Editing a nanobody against a response regulator domain

The site on this response regulatory domain-containing protein posed a mixed chemical problem. Hydrophobic side chains from helices and strands lay among basic residues and exposed backbone, beside a proline-rich tail. A binder had to cover the greasy surface without stranding the polar groups.

Target sequence: MIQQQTVLIIDDDADDRLFLTEAITDVVPGSRTHSCNSGIEALDLLSKKKIALPDFIFLDLNMPKMNGKECLVELKKLLRQTLTRIIIMSTSDMKRDIDDALKLGAHLFLTKPGTYTELCNHVKKIFYCNPAPLSFDLK

Starting nanobody: EVQLVESGGGLVQTGGSLRLSCTASGSIYGILWMGWYRQVPGTQYELVAGITWIGITTYEDSVKGRFTISRDNAKNTLYLQMNSLKPEDTGMYYCAGSSINPALDSWGQGTQVTVSS

Here is the predicted structure of the unmutated complex.
């Protein structure tokens, strides 16, 4: 697929935004990545159409002012009739956080990887997901 | 760890219908793909149908137009609607899930589908 992908990253941590931007640029050549440091900024960009409609949004759960769950609710309202996919990235792996995000309409929940190599591997799997693992042990 | 529990198998006549369900529980971290495999004992497993986290579906040629795969993300449940069943659809059906962390890849115990003439 040679279609350009537009990605929005919403995370208050500048290092995390930079790492994810670099990983997407490395793994998905030709992608256009935008980043925001808050949910309020992101909703403003999207509602006023200051950026192209994203194909993917990466949203951090742990943000001060408007937390990620609140942001997710507003994003789902704003993007209801679109094909935008929302991926939650969080340092939490608590079942309640995961269950809440999926019930609120997130498409995928990921714990933030600890290394750049792991992040790139995750980005690759997200953007180029294979249809079936061939090595399942069905015994 | 992810646990997959199938249900909905049974005995049905040719031309009948069944709906299989597969519910994922436990760690649901990063499930990117879910699907159904089947096997008649003594044969290779074959992929019947699969669906990615963004909704792209794949079907084995012999089931296209008869089977429909779908996923309810809020319930972590995968469905396989099987219509116009044939005796050659008989087998053990397994739900499988692929995770962003391959150590969490999993499959269910299977549910028997038997299609009588």

Numbering is sequential along each chain, not by an antibody scheme. All structures and effects of edits were inferred from structure prediction, and none was measured. Each round edited the best nanobody so far, called the reference, and only improvements were carried forward.

1. D105L replaced a CDR3 aspartate that only grazed the target's P133. The model indicated a binder likely looser than the reference. Leucine merely brushed the target's A132, so the edit may have exposed a greasy group without finding it a partner.

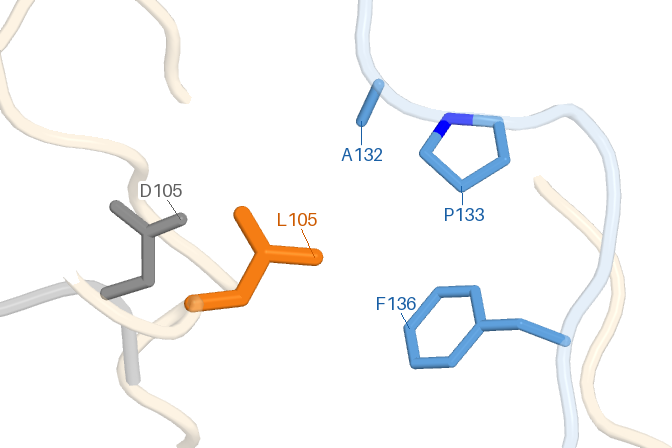
D105L near target A132, P133 and F136, with the old side chain gray, the new one orange and target residues blue. These views use one predicted model apiece and draw its polar contacts as dashes; the text follows the consensus of the predictions, so the two can differ.

2. W53F/I54A altered CDR2. W53 had filled a pocket of target F56, R85, I87, H107, L108, I126 and C129, hydrogen-bonding to the I126 backbone. I54 had lain against target R85, also bonding to it through its own backbone. In the prediction, the pair seemed to hurt. Phenylalanine kept most of the pocket but not the hydrogen bond, and alanine lost R85. Either loss could have been responsible.

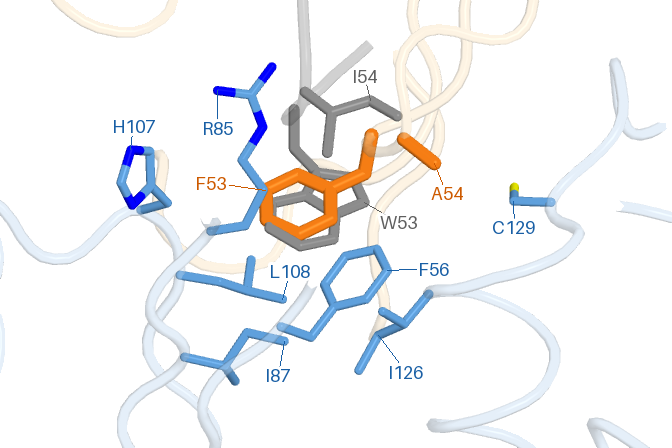
W53F/I54A with target F56, R85, I87, H107, L108, I126 and C129.

3. G30K/I54K put lysines at the CDR1 glycine, whose backbone bonded to that of target F109, and at the isoleucine against target R85. Under these edits, predicted binding was far worse. The model could not place the binder reliably. Crowding at the strand or repulsion from R85 was plausible, but the two could not be separated.

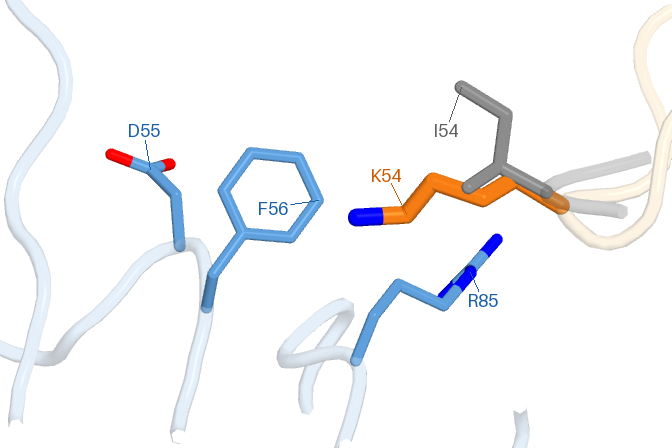
I54K laid onto the earlier pose, near target D55, F56 and R85.

4. G30S/I31L changed the same glycine and its neighbor, which lightly touched target L108. Here predicted binding was diminished. Serine lost the backbone bond to F109, and leucine made no lasting contact. Close backbone pairing may require glycine, although I31L could have contributed.

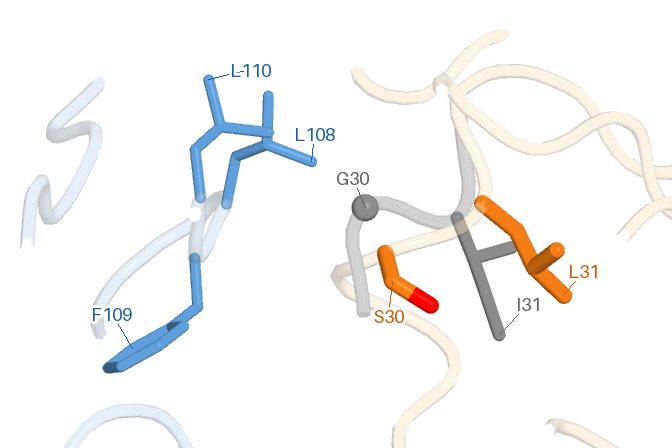
G30S/I31L beside target L108, F109 and L110.

5. W53N put a small amide in place of the indole in the target's F56/I87/L108 pocket. The variant was predicted to lower affinity sharply. No dependable pose emerged, presumably because asparagine was too small and polar for this largely hydrophobic hollow.

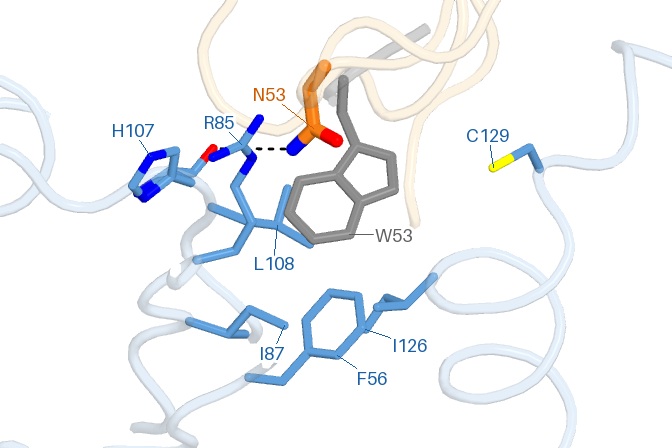
W53N with target F56, R85, I87, H107, L108, I126 and C129.

6. T58I replaced a CDR2 threonine that just reached target P131. The modelled binder was likely looser than the reference. Isoleucine did pack against P131, so the contacts alone did not explain the decline.

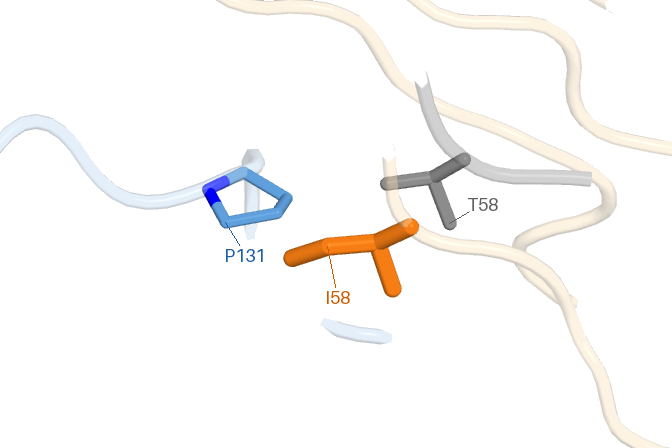
T58I beside target P131.

7. Y29R/W33D exchanged CDR1 aromatics for charges. Y29 had rested on target L110 and T111, bonding to the T111 backbone, and W33 on target P131 and A132. Together the edits seemed to do nothing to predicted binding. Arginine moved to target D93 and I98, while aspartate met C129, N130 and P133 and bonded to the N130 backbone. The binder's I100 lost its bond to target K125. Gains and losses may have cancelled.

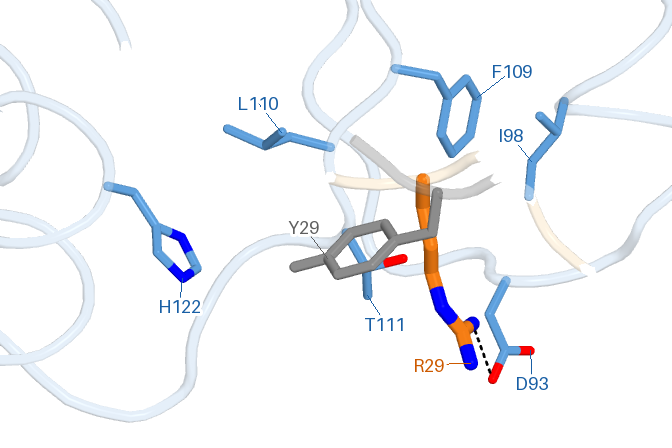
Y29R with target D93, I98, F109, L110, T111 and H122.

8. W53F alone trimmed the pocket tryptophan, removing the group that bonded to target I126. Under this edit, predicted binding was essentially unaffected. Phenylalanine retained target H107, L108, I126 and C129, and the binder gained contacts along the tail. The hydrogen bond thus looked dispensable, which implicated I54A, alone or in combination, in round 2.

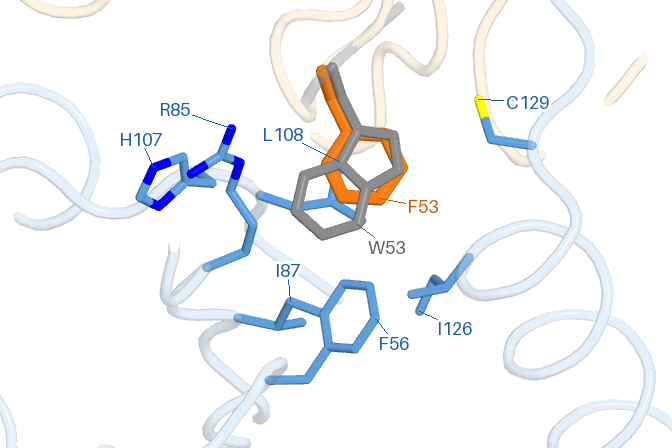
W53F with target F56, R85, I87, H107, L108, I126 and C129.

9. A96M lengthened a CDR3 alanine that sat against target F136. Computed binding was diminished by it. Methionine held no persistent target contact, suggesting that F136 needed room to approach a small side chain.

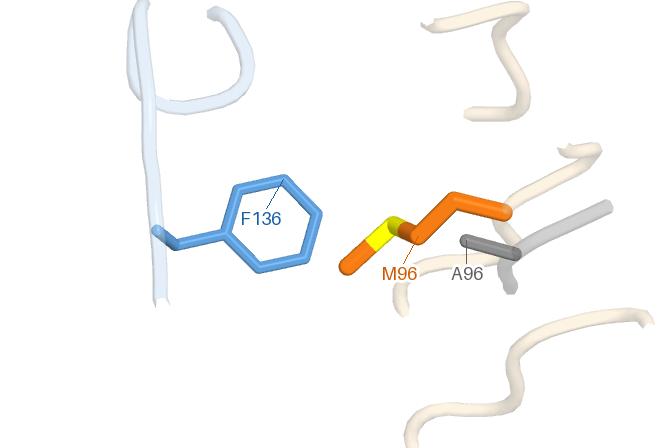
A96M near target F136.

10. W53I offered the tryptophan's pocket, around target I87, L108 and I126, a branched aliphatic group. The variant came out as strongly affinity-lowering in the model, with no trustworthy pose. Since phenylalanine had sufficed while isoleucine and asparagine had not, the pocket apparently wanted a broad aromatic ring rather than hydrophobicity alone.

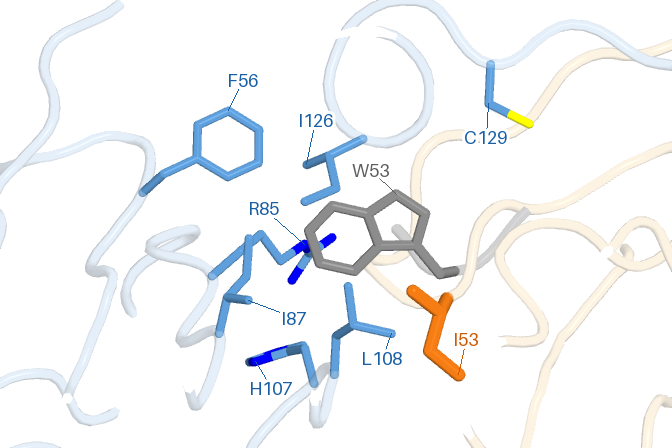
W53I with target F56, R85, I87, H107, L108, I126 and C129.

11. Y29M/A96P replaced the tyrosine on target L110 and T111 and the alanine on target F136. The binder was predicted to be looser than the reference. Methionine spread over target I98, L102 and A106 through F109, pairing backbones with F109. Proline, however, lost F136, and the binder's W53 lost its hydrogen bond. Extra contacts did not ensure a gain, and neither edit could be singled out.

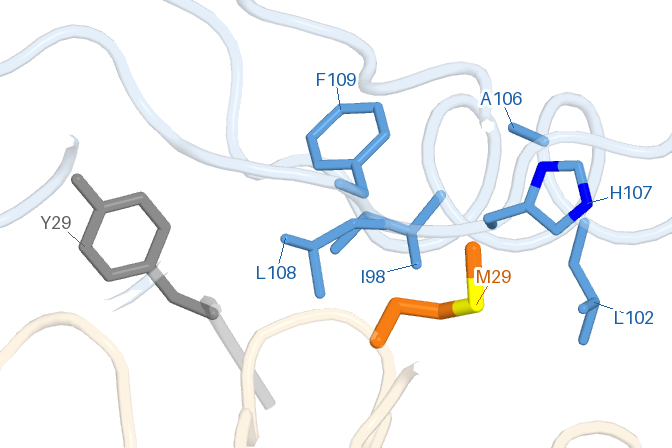
Y29M with target I98, L102 and A106 through F109, the old binder laid onto the new pose.

12. S106R changed a CDR3 serine that had no regular contact with the target. The change seemed to do nothing in the model. Arginine found no partner either, as would suit a position outside the interface.

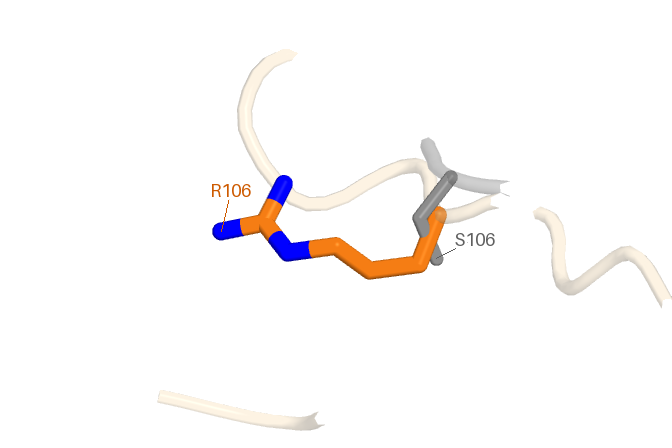
S106R, with no target residue close enough to be drawn.

13. T58A shortened the threonine at the edge of target P131. Under this edit, predicted binding was better, and the variant became the reference. Alanine packed on target P131 and A132, while the binder's T52 and I56 gained P131 and its framework L47 gained A132. Given the result with isoleucine, removing a branched side chain probably let the tail settle closer.

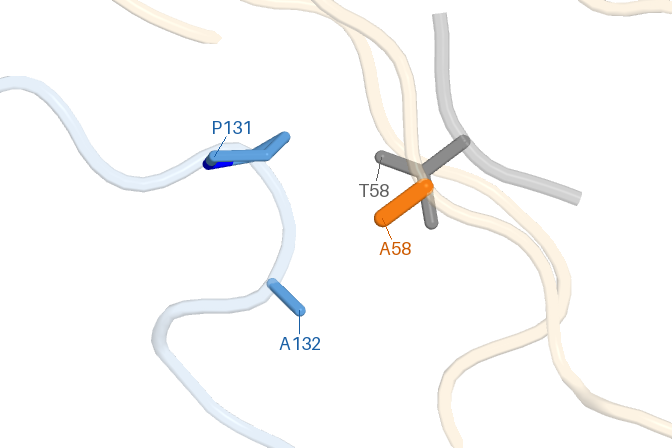
T58A beside target P131 and A132.

14. T57V swapped a hydroxyl for a methyl at a CDR2 position skimming target P131. Predicted binding was unaffected relative to the new reference. Valine made the same glancing contact, so polarity seemed unimportant here.

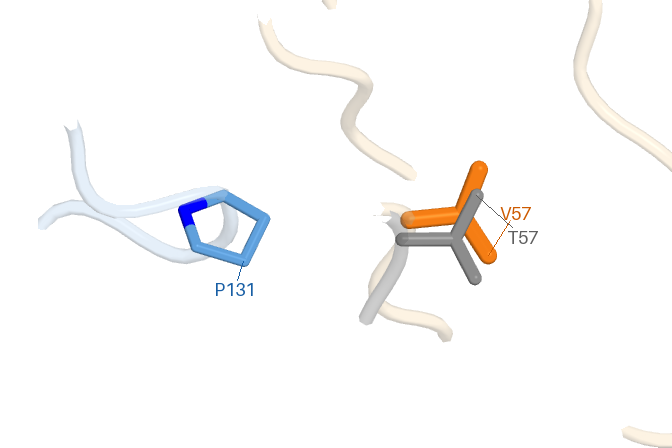
T57V near target P131.

15. A58P replaced the alanine now seated on target P131 and A132. The variant was predicted to lower affinity. Proline only grazed P131, and although the binder gained backbone bonds farther along the tail, its G30 lost the bond to target F109. The rigid ring may have disturbed the seating of the whole nanobody.

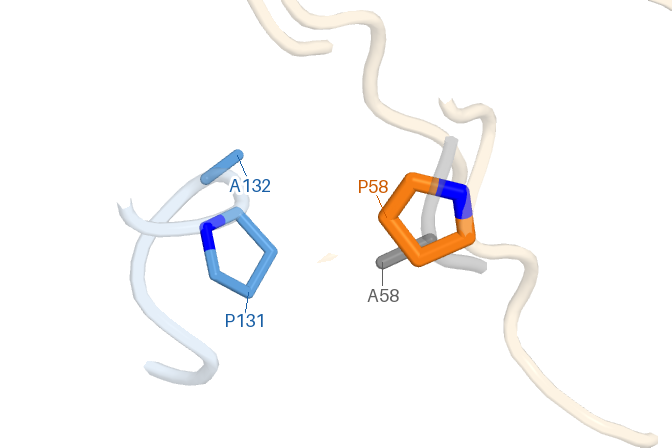
A58P beside target P131 and A132.

16. Y29D/I56T changed the tyrosine, which in this reference lay on target I98 and F109, and the CDR2 isoleucine on target P131. The modelled binder was likely tighter than the reference and replaced it. Aspartate hydrogen-bonded to the target's T111 backbone and threonine kept P131, although the binder's I28 left target L102. A short polar group may have suited the exposed backbone, but neither edit was tested alone.

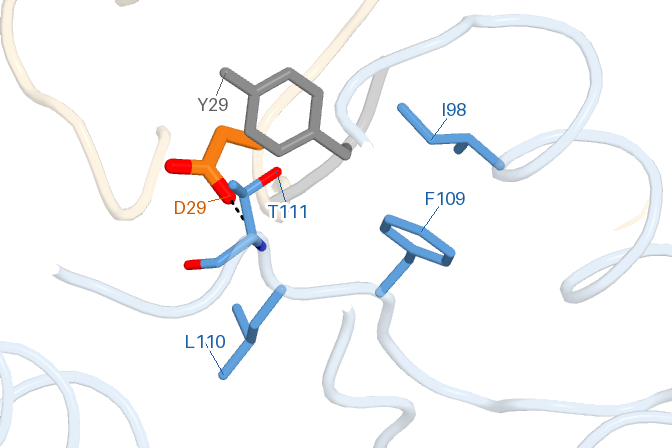
Y29D with target I98, F109, L110 and T111.

17. P102L replaced a CDR3 proline that made only light contact with target K125. The change seemed to hurt predicted binding badly. Leucine found no stable contact, the pose shifted, and the binder's D29, G30 and W33 lost their bonds to the target backbone. Proline had probably mattered by holding the loop in shape.

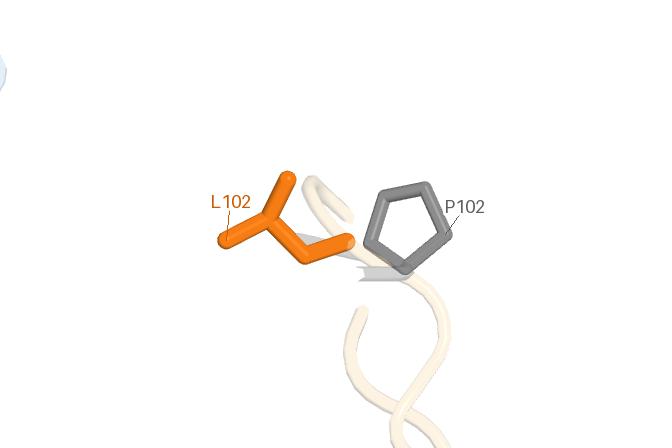
P102L, the old binder laid onto the new pose, with no target residue close enough to be drawn.

18. L32V shortened the CDR1 leucine that lay against target L108 and K125. Under this edit, predicted binding was far worse. The model found no convincing pose, perhaps because valine, shorter and branched nearer the backbone, could not bridge those residues.

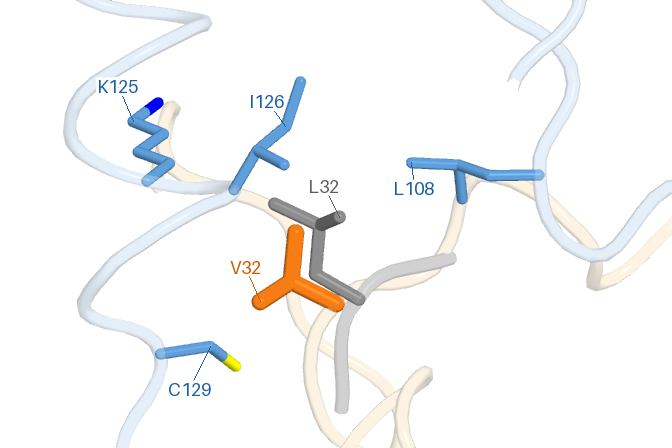
L32V laid onto the earlier pose, near target L108, K125, I126 and C129.

The best design was the round 16 variant, carrying Y29D/I56T/T58A. It was predicted to bind far better than the start, though its modelled interface was only moderately confident.

Final nanobody: EVQLVESGGGLVQTGGSLRLSCTASGSIDGILWMGWYRQVPGTQYELVAGITWIGTTAYEDSVKGRFTISRDNAKNTLYLQMNSLKPEDTGMYYCAGSSINPALDSWGQGTQVTVSS

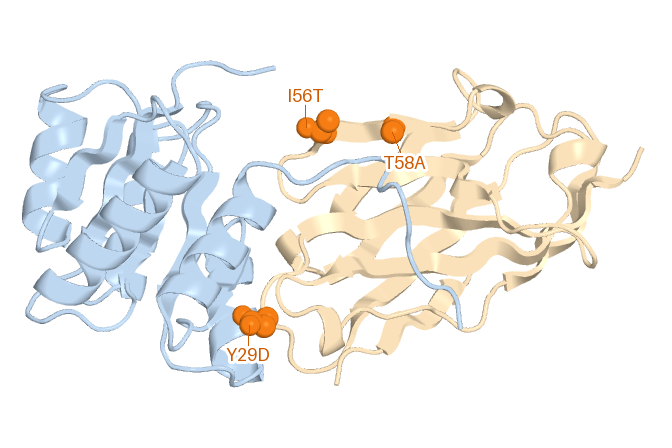
The final complex, with the target pale blue, the binder pale orange and side chains that differ from the start as orange spheres.

What the predictions favored was an aromatic ring at binder position 53, in the pocket around target L108 and I126, with L32 reaching target L108 and K125. Binder G30 against the F109 backbone and I54 on R85 looked worth keeping, though both were changed only in pairs. Along the target's tail, alanine was preferred at binder position 58, against P131 and A132, and at 96, against F136. Binder I100 and W107 also carried the interface, on the target's H122 helix and on F136 and L138 respectively, but were never varied. D29 and T56 were favored together, while positions 57 and 106 tolerated the edits tried. The predictions argued against nonaromatic residues at 53, shortening L32, bulk or proline at 58 and 96, and leucine in place of the binder's P102 or D105.